The target is a peptidase from Halobacteria.

Target sequence: MTSPDLTFASAVAARLLGHARAGAPEEVCGVLGGDGERVTRSEAVPNVASSPETRYELDPAATVEAIERVERESEHLGFYHSHPRGPPRPSATDEAEATWTGFVYCIVSLPESRIDAWRWTGDRFEAVDVVVESA

Starting minibinder sequence: MKEKYSSGEVLEAFMTPRRALRGYKDEELYAEALKEATEFLKEEVSGDENAVKLLDLYFEAALEFFKKNQ

Predicted structure:
Amino acid sequence: MTSPDLTFASAVAARLLGHARAGAPEEVCGVLGGDGERVTRSEAVPNVASSPETRYELDPAATVEAIERVERESEHLGFYHSHPRGPPRPSATDEAEATWTGFVYCIVSLPESRIDAWRWTGDRFEAVDVVVESA
Amino acid sequence: MKEKYSSGEVLEAFMTPRRALRGYKDEELYAEALKEATEFLKEEVSGDENAVKLLDLYFEAALEFFKKNQ
Repeated sequence: MTSPDLTFASAVAARLLGHARAGAPEEVCGVLGGDGERVTRSEAVPNVASSPETRYELDPAATVEAIERVERESEHLGFYHSHPRGPPRPSATDEAEATWTGFVYCIVSLPESRIDAWRWTGDRFEAVDVVVESA
Repeated sequence: MKEKYSSGEVLEAFMTPRRALRGYKDEELYAEALKEATEFLKEEVSGDENAVKLLDLYFEAALEFFKKNQ
């Protein structure tokens, strides 16, 4: 299998966009859960970056708790954060700080009202096609 | 050994032993096993004070979650 679509439950996609809008102009972030190629859960995590309008940093304790909640009934698939003013593509900083090989980094762009997904290979992000399911 | 670790690296390292303890039901046994794993990781990253602090925070968060969700 070479690059299957990453499918979002419609409620999760709506929650991600809603979170991003509510937190603007600051970046928001969180944890994604689901089953294989299907994202069925999101858990918001406070952004504790000192410059939250242009950076994100997941709160350490809340991140553990979010992963715990996701893993009770699904698997931890990756993370999300928002770009209140930017495109749904990883910034240079996002690329420099990515560490979870094989995990998805989902980026919610407010200017484009889009959710795009990226898989970290250990060296770079590879784009993953996103499909949002009908409810 | 590295002198600096990203928060992502530290968390990923912590979650591996944490996940291995997923079937535990006894709080005391869970806390002891997780503490042992955490202390091992702290020795691995001992040159990075921020990583050590993160591991303590992760340990406390995981233990509190265990207590509250039993």

All complex structures and binding effects described here are computed predictions, not measurements.

The M15V/R22G form of the binder is predicted to grip the target far less tightly than the starting design. Originally, M15 in binder helix 1 rests against target I67 and W100, while R22 in the following loop forms a salt bridge with target E71. The candidate cannot be placed reliably, plausibly because it gives up both hydrophobic reach and a charge pair. The starting sequence remains the working design.

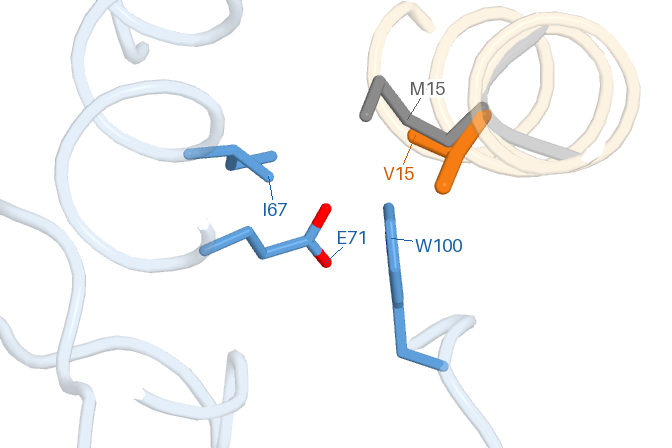
M15V overlaid on the earlier pose, with the old side chain gray, the new one orange, and target I67, E71 and W100 blue. Dashes in these pictures mark polar contacts in a single prediction; some don't hold up in repeat predictions, and the text doesn't count them.

The binder bearing R22F and N69W is modelled to engage the target far less tightly than the working design does. Binder R22 had paired with target E71, and N69 in helix 3 had grazed target R72, but neither aromatic replacement finds a lasting partner. Binder R19 also stops packing against E71, suggesting that weaker recognition of this acid contributes. Both mutations are dropped.

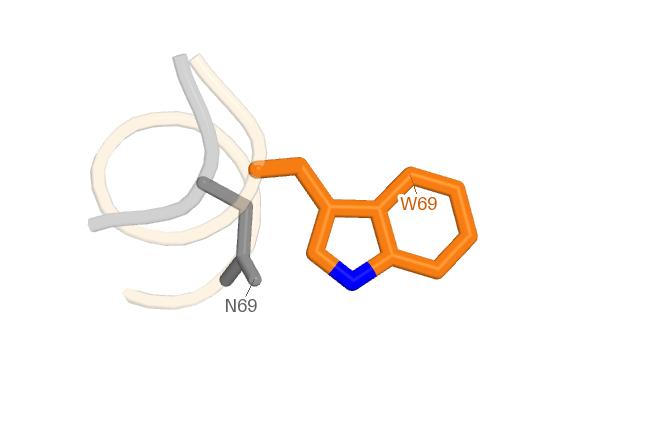
N69W, with the old binder superposed on the new pose and no target residue near enough to draw.

With E12H and L57I, binding is expected to increase relative to the working design. In binder helix 1, H12 lies against target W100, as the glutamate did. In helix 3, I57 keeps the leucine's contact with target P60 and also reaches target A61. The beta-branched side chain may fit this small nonpolar patch better, although histidine beside the tryptophan could also contribute. This candidate becomes the working design.

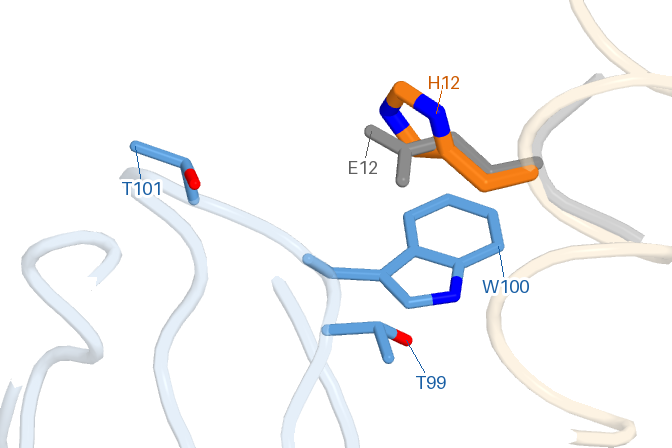
E12H beside target T99, W100 and T101.

Predicted engagement of the target by the L54M/I57F candidate wanes sharply. In the working design, both helix 3 residues meet target P60, and I57 also meets target A61. No dependable binding mode emerges afterward, so it is only an inference that this patch accommodates longer or bulkier side chains poorly. The binder keeps L54 and I57.

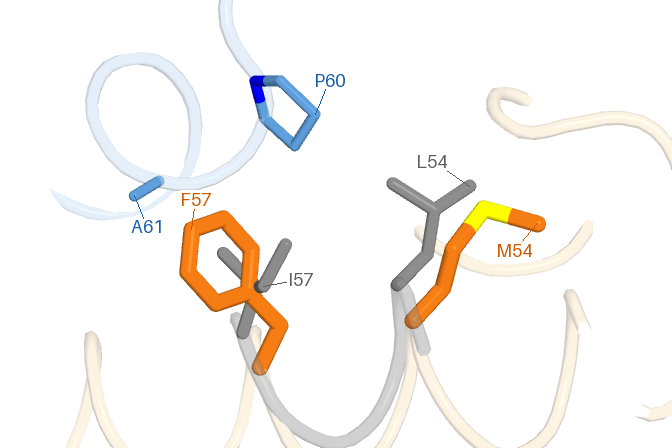
I57F and L54M near target P60 and A61.

The binder bearing I57Y and Y58V is predicted to underperform the working design by a wide margin. Binder V58 retains the tyrosine's partners, target P60 and V64, but Y57 touches only target A61. Elsewhere, binder S7 gains a hydrogen bond to target E57, and binder F14 and M15 reach V64. Meanwhile binder G8 loses its backbone hydrogen bond to target W100, and binder A61 and F65 release target V64 and R72, respectively. The binder appears to shift unfavorably, and the candidate is discarded.

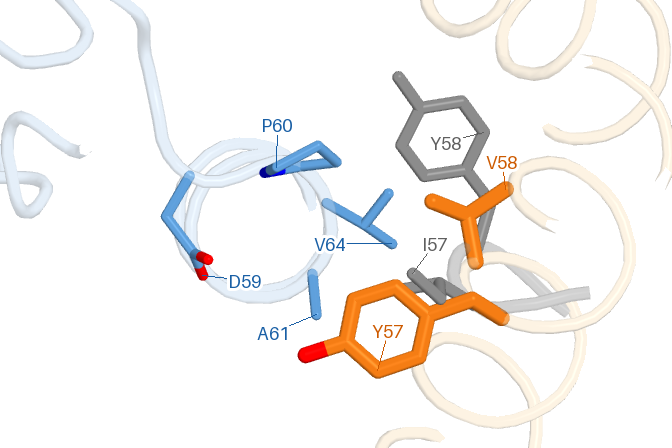
Y58V and I57Y with target D59, P60, A61 and V64.

After R19K and F65E, the binder shows a large predicted loss in affinity. In helix 1, K19 only brushes target E71, where arginine made a salt bridge. In helix 3, binder E65 trades the phenylalanine's packing against target R69 and R72 for salt bridges, but sits close to the target's own E65. Repulsion and lost interactions may outweigh the new charge pairs. Neither mutation is kept.

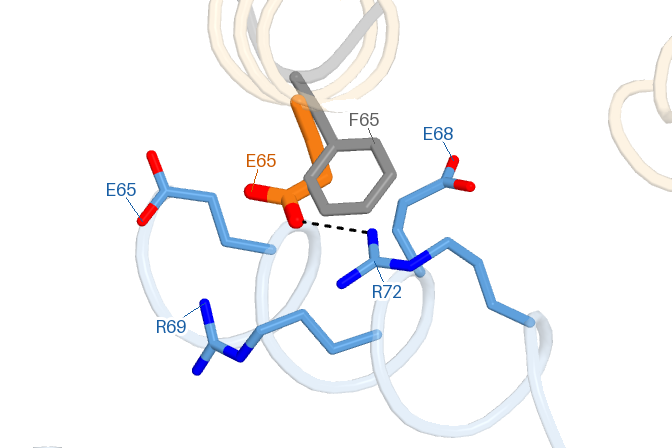
F65E among target E65, E68, R69 and R72.

The M15F/Y58F form is predicted to grip the target less tightly. Binder F15 preserves the methionine's contacts with target I67 and W100 and adds V64, while binder F58 still covers target P60 and V64 without the hydroxyl. These contacts do not explain the decline, and the working design stands.

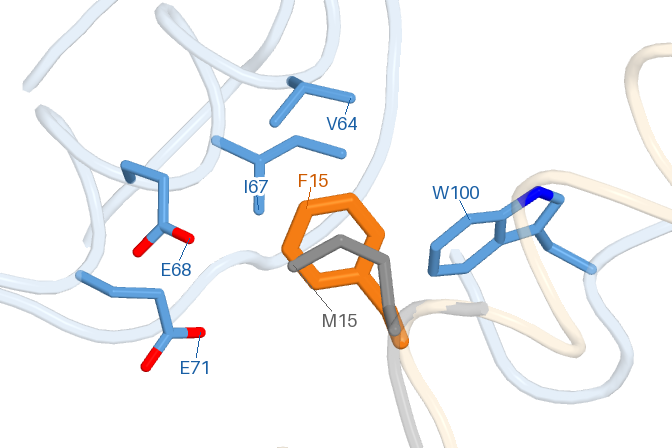
M15F with target V64, I67, E68, E71 and W100.

The binder bearing A62E and F65L is expected to engage the target far less tightly than the working design does. In helix 3, an alanine that skimmed target V64 and E68 becomes an acid close to E68, probably repelling it. Binder L65 retains contact with E68 but exchanges target R69 and R72 for V64 and E65, and binder R19 loses its packing against target E71. The candidate is set aside.

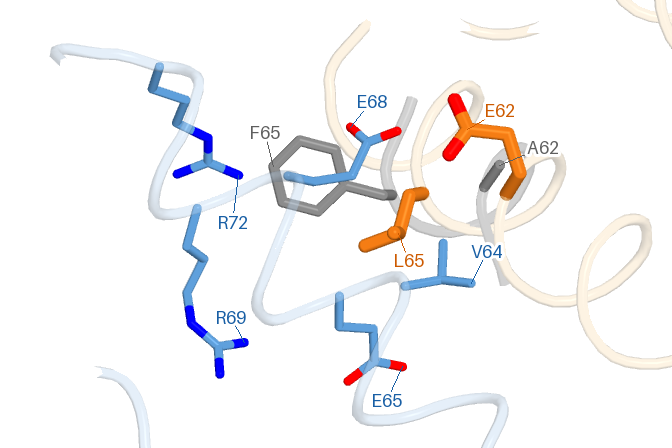
F65L and A62E facing target V64, E65, E68, R69 and R72.

Once Y58W and A62G are introduced, binding is expected to decrease steeply. Binder Y58 had covered target P60 and V64, with A62 at the edge of contact, but the candidate's placement is too uncertain to assign contacts. The larger ring may fit poorly, and glycine may loosen helix 3. Neither is carried forward.

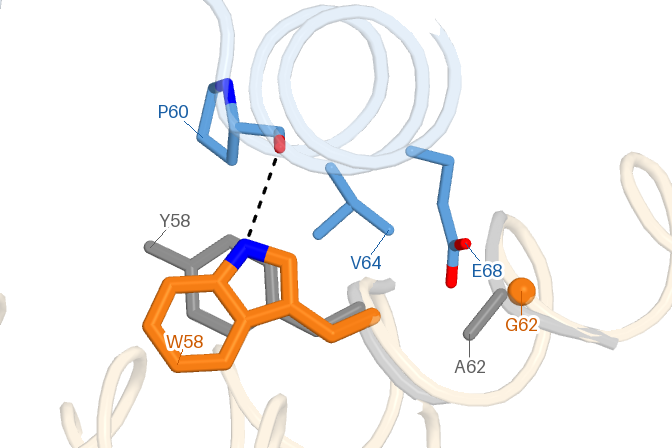
Y58W and A62G near target P60, V64 and E68.

Modelled engagement by the E9A/A61R candidate weakens greatly. In helix 1, A9 touches target T99, as the glutamate did. Binder R61 keeps the alanine's contacts with target A61 and V64 and adds a salt bridge to target E65, yet binder I57 comes away from target P60. The long arginine may disturb the close seating of helix 3 despite its complementary charge. The working design is unchanged.

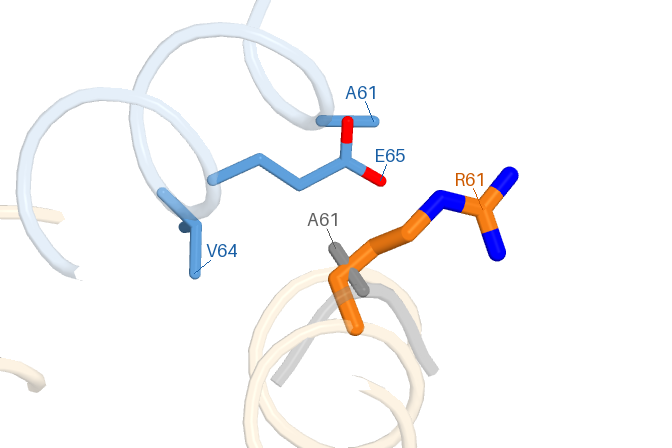
Binder A61R against target A61, V64 and E65.

The binder bearing L11I and R18K falls far short of the working design in predicted binding. In helix 1, I11 retains contact with target W100 but loses the leucine's contact with target T63. Binder K18 preserves the salt bridge to target E68, while binder R22 loses its bridge to target E71. Shape and reach thus seem to matter even when hydrophobicity and charge are conserved. Both mutations are rejected.

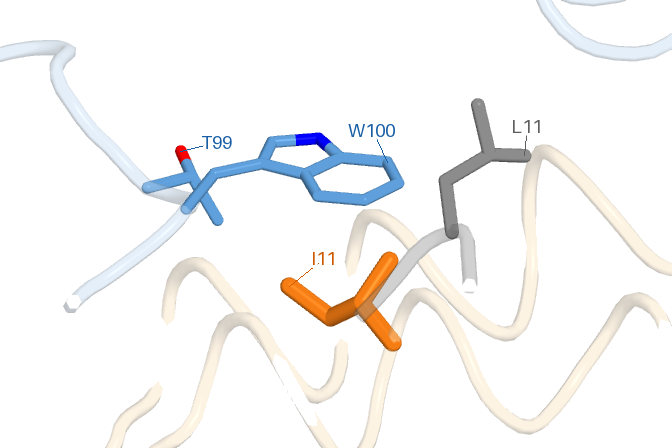
L11I near target T99 and W100, with the old binder superposed on the new pose.

After A61G and N69G, computed affinity drops substantially. Binder G61 scarcely reaches target V64, where alanine nestled against target A61 and V64, and binder G69 loses the asparagine's hydrogen bond to target R72. These losses, perhaps with a more flexible helix 3, seem to outweigh a new contact between binder L11 and target I67. The working design is retained.

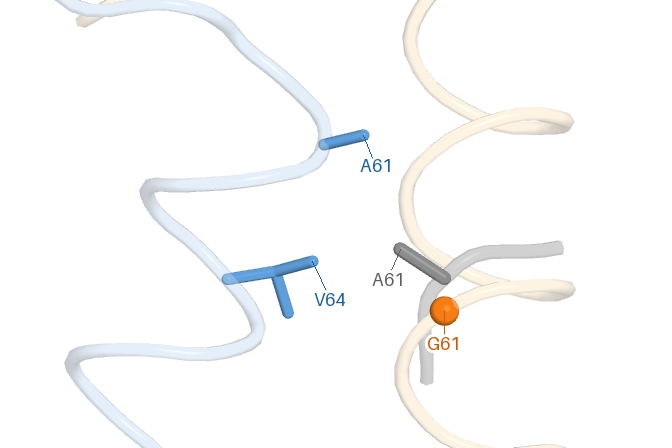
Binder A61G opposite target A61 and V64.

The R19P/Y58F form is predicted to hold the target much less tightly and is not adopted. Proline removes the charge that paired with target E71 and may distort binder helix 1, while phenylalanine removes the hydroxyl from the ring over target P60 and V64. Without a trustworthy model of the complex, the explanation remains tentative.

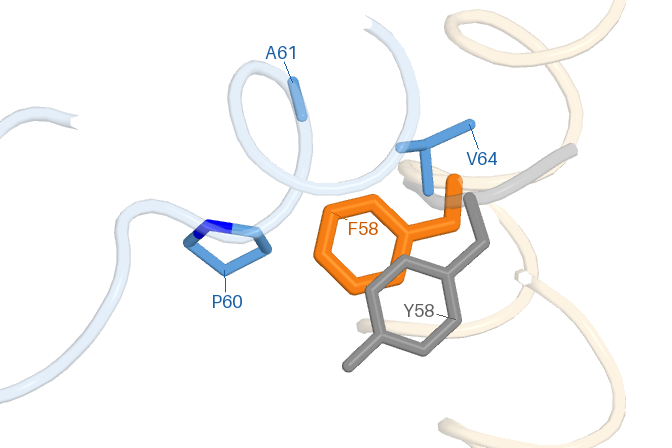
Y58F overlaid on the earlier pose, with target P60, A61 and V64.

The binder bearing S6L and P17R is predicted to engage the target more tightly than the working design does. In the loop before helix 1, serine only grazed target T99, whereas L6 lies against both target E97 and T99. Binder E9 gains a backbone hydrogen bond to T99, and binder M15 and N69 add packing against target V64 and R72, respectively. Binder position 17 has no persistent target contact before or after, but replacing proline may steady helix 1. Either mutation could be responsible, and both enter the working design.

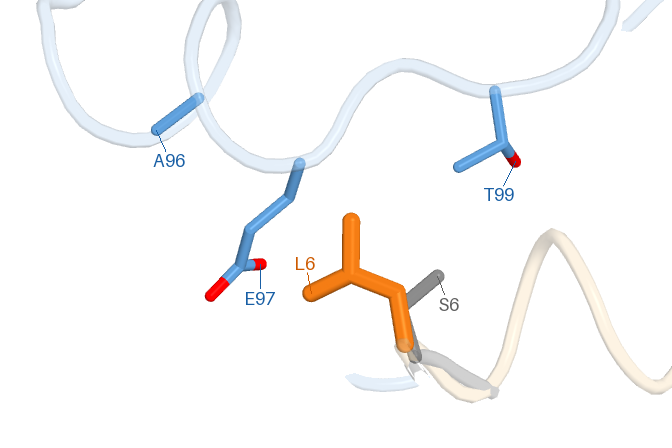
S6L alongside target A96, E97 and T99.

With G8L and A61W, binding is expected to fall far below that of the working design. Binder L8 keeps the backbone hydrogen bond to target W100 and reaches target L58 and F79. Binder W61 leaves target A61 and spreads over target V64, E65 and E68. However, binder L6 loses its packing and E9 its hydrogen bond at target T99, and binder M15 parts from V64. Added bulk at these small positions probably displaces existing interactions, and the candidate is discarded.

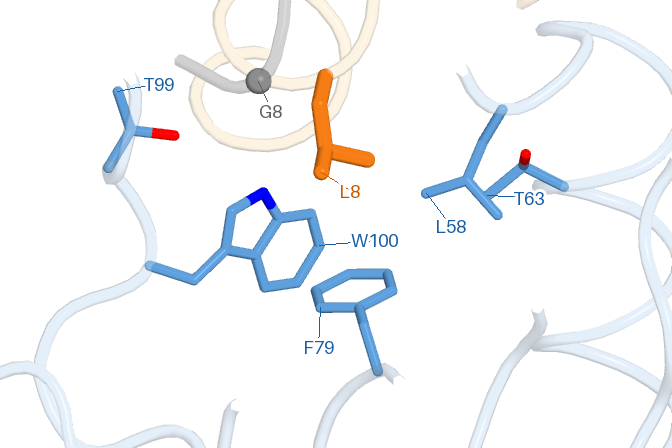
G8L with target L58, T63, F79, T99 and W100.

Predicted engagement by the Y30N/Y58S candidate wanes markedly, and no reliable arrangement is found. Serine removes the binder ring that covered target P60 and V64. Binder Y30, in helix 2, only skimmed target E68, so any effect of replacing it may act through the binder's fold. Both tyrosines stay.

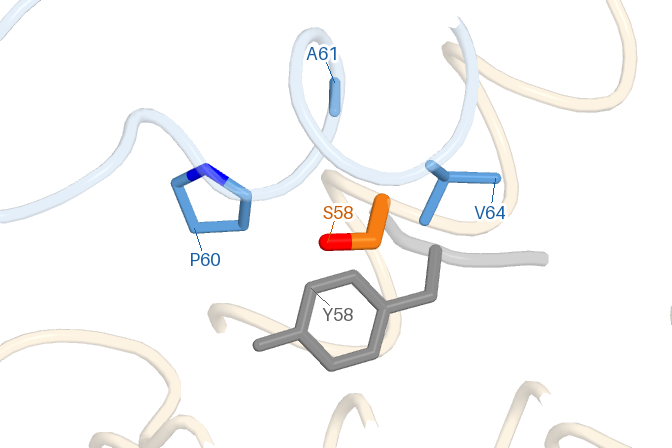
Y58S near target P60, A61 and V64.

The binder bearing R18Y and R19T is computed to underperform the working design. Binder Y18 replaces the salt bridge to target E68 with a hydrogen bond, while T19 loses the arginine's bridge to target E71 and hydrogen bond to target H76. Binder R22 gains packing against E71, but binder E9 loses its hydrogen bond to target T99 and L11 its contact with target T63. Neutral side chains seem to suit this acidic stretch less well, and neither is kept.

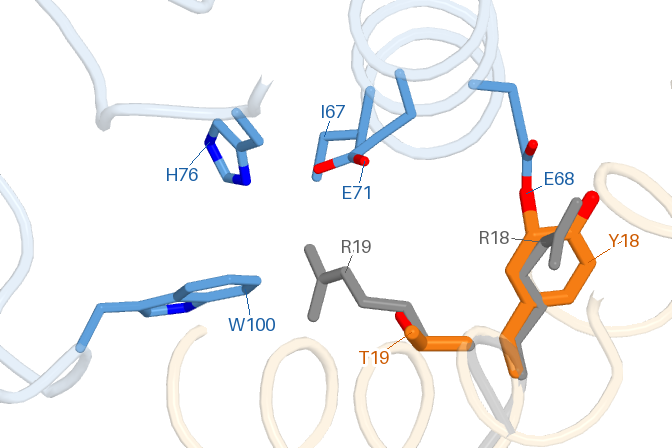
R18Y and R19T with target I67, E68, E71, H76 and W100.

The best design overall carries S6L, E12H, P17R and L57I. Its interface is modelled with confidence, and its predicted binding is far better than that of the starting design.

Final sequence: MKEKYLSGEVLHAFMTRRRALRGYKDEELYAEALKEATEFLKEEVSGDENAVKLLDIYFEAALEFFKKNQ

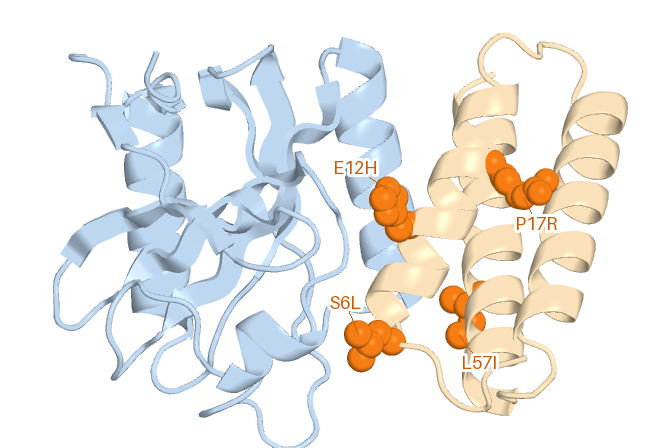
The whole final complex, with the target pale blue, the binder pale orange, and side chains that differ from the start as orange spheres.

The predictions favor a closely fitted nonpolar center bordered by complementary charges, although mutations come in pairs, so individual preferences are inferred. Around target T63, I67 and the E97 to W100 stretch, they favor binder L6, a small G8 with its backbone hydrogen bond, L11, H12 and a flexible M15. Arginines at binder positions 18, 19 and 22 match target E68 and E71, and a helix-compatible residue at 17 may support them. Over target P60, A61 and V64, the preferred binder residues are aliphatic L54 and I57, aromatic Y58 and compact A61. Binder F65 lays its ring against target E68, R69 and R72, with polar N69 hydrogen bonding to R72.

The predictions disfavor extra bulk at binder positions 8, 57 and 61, replacement of Y58 or the interface arginines, acids at 62 or 65 near the target's glutamates, and new glycines or prolines within the helices. An added contact or salt bridge is not expected to help when it unseats those already present.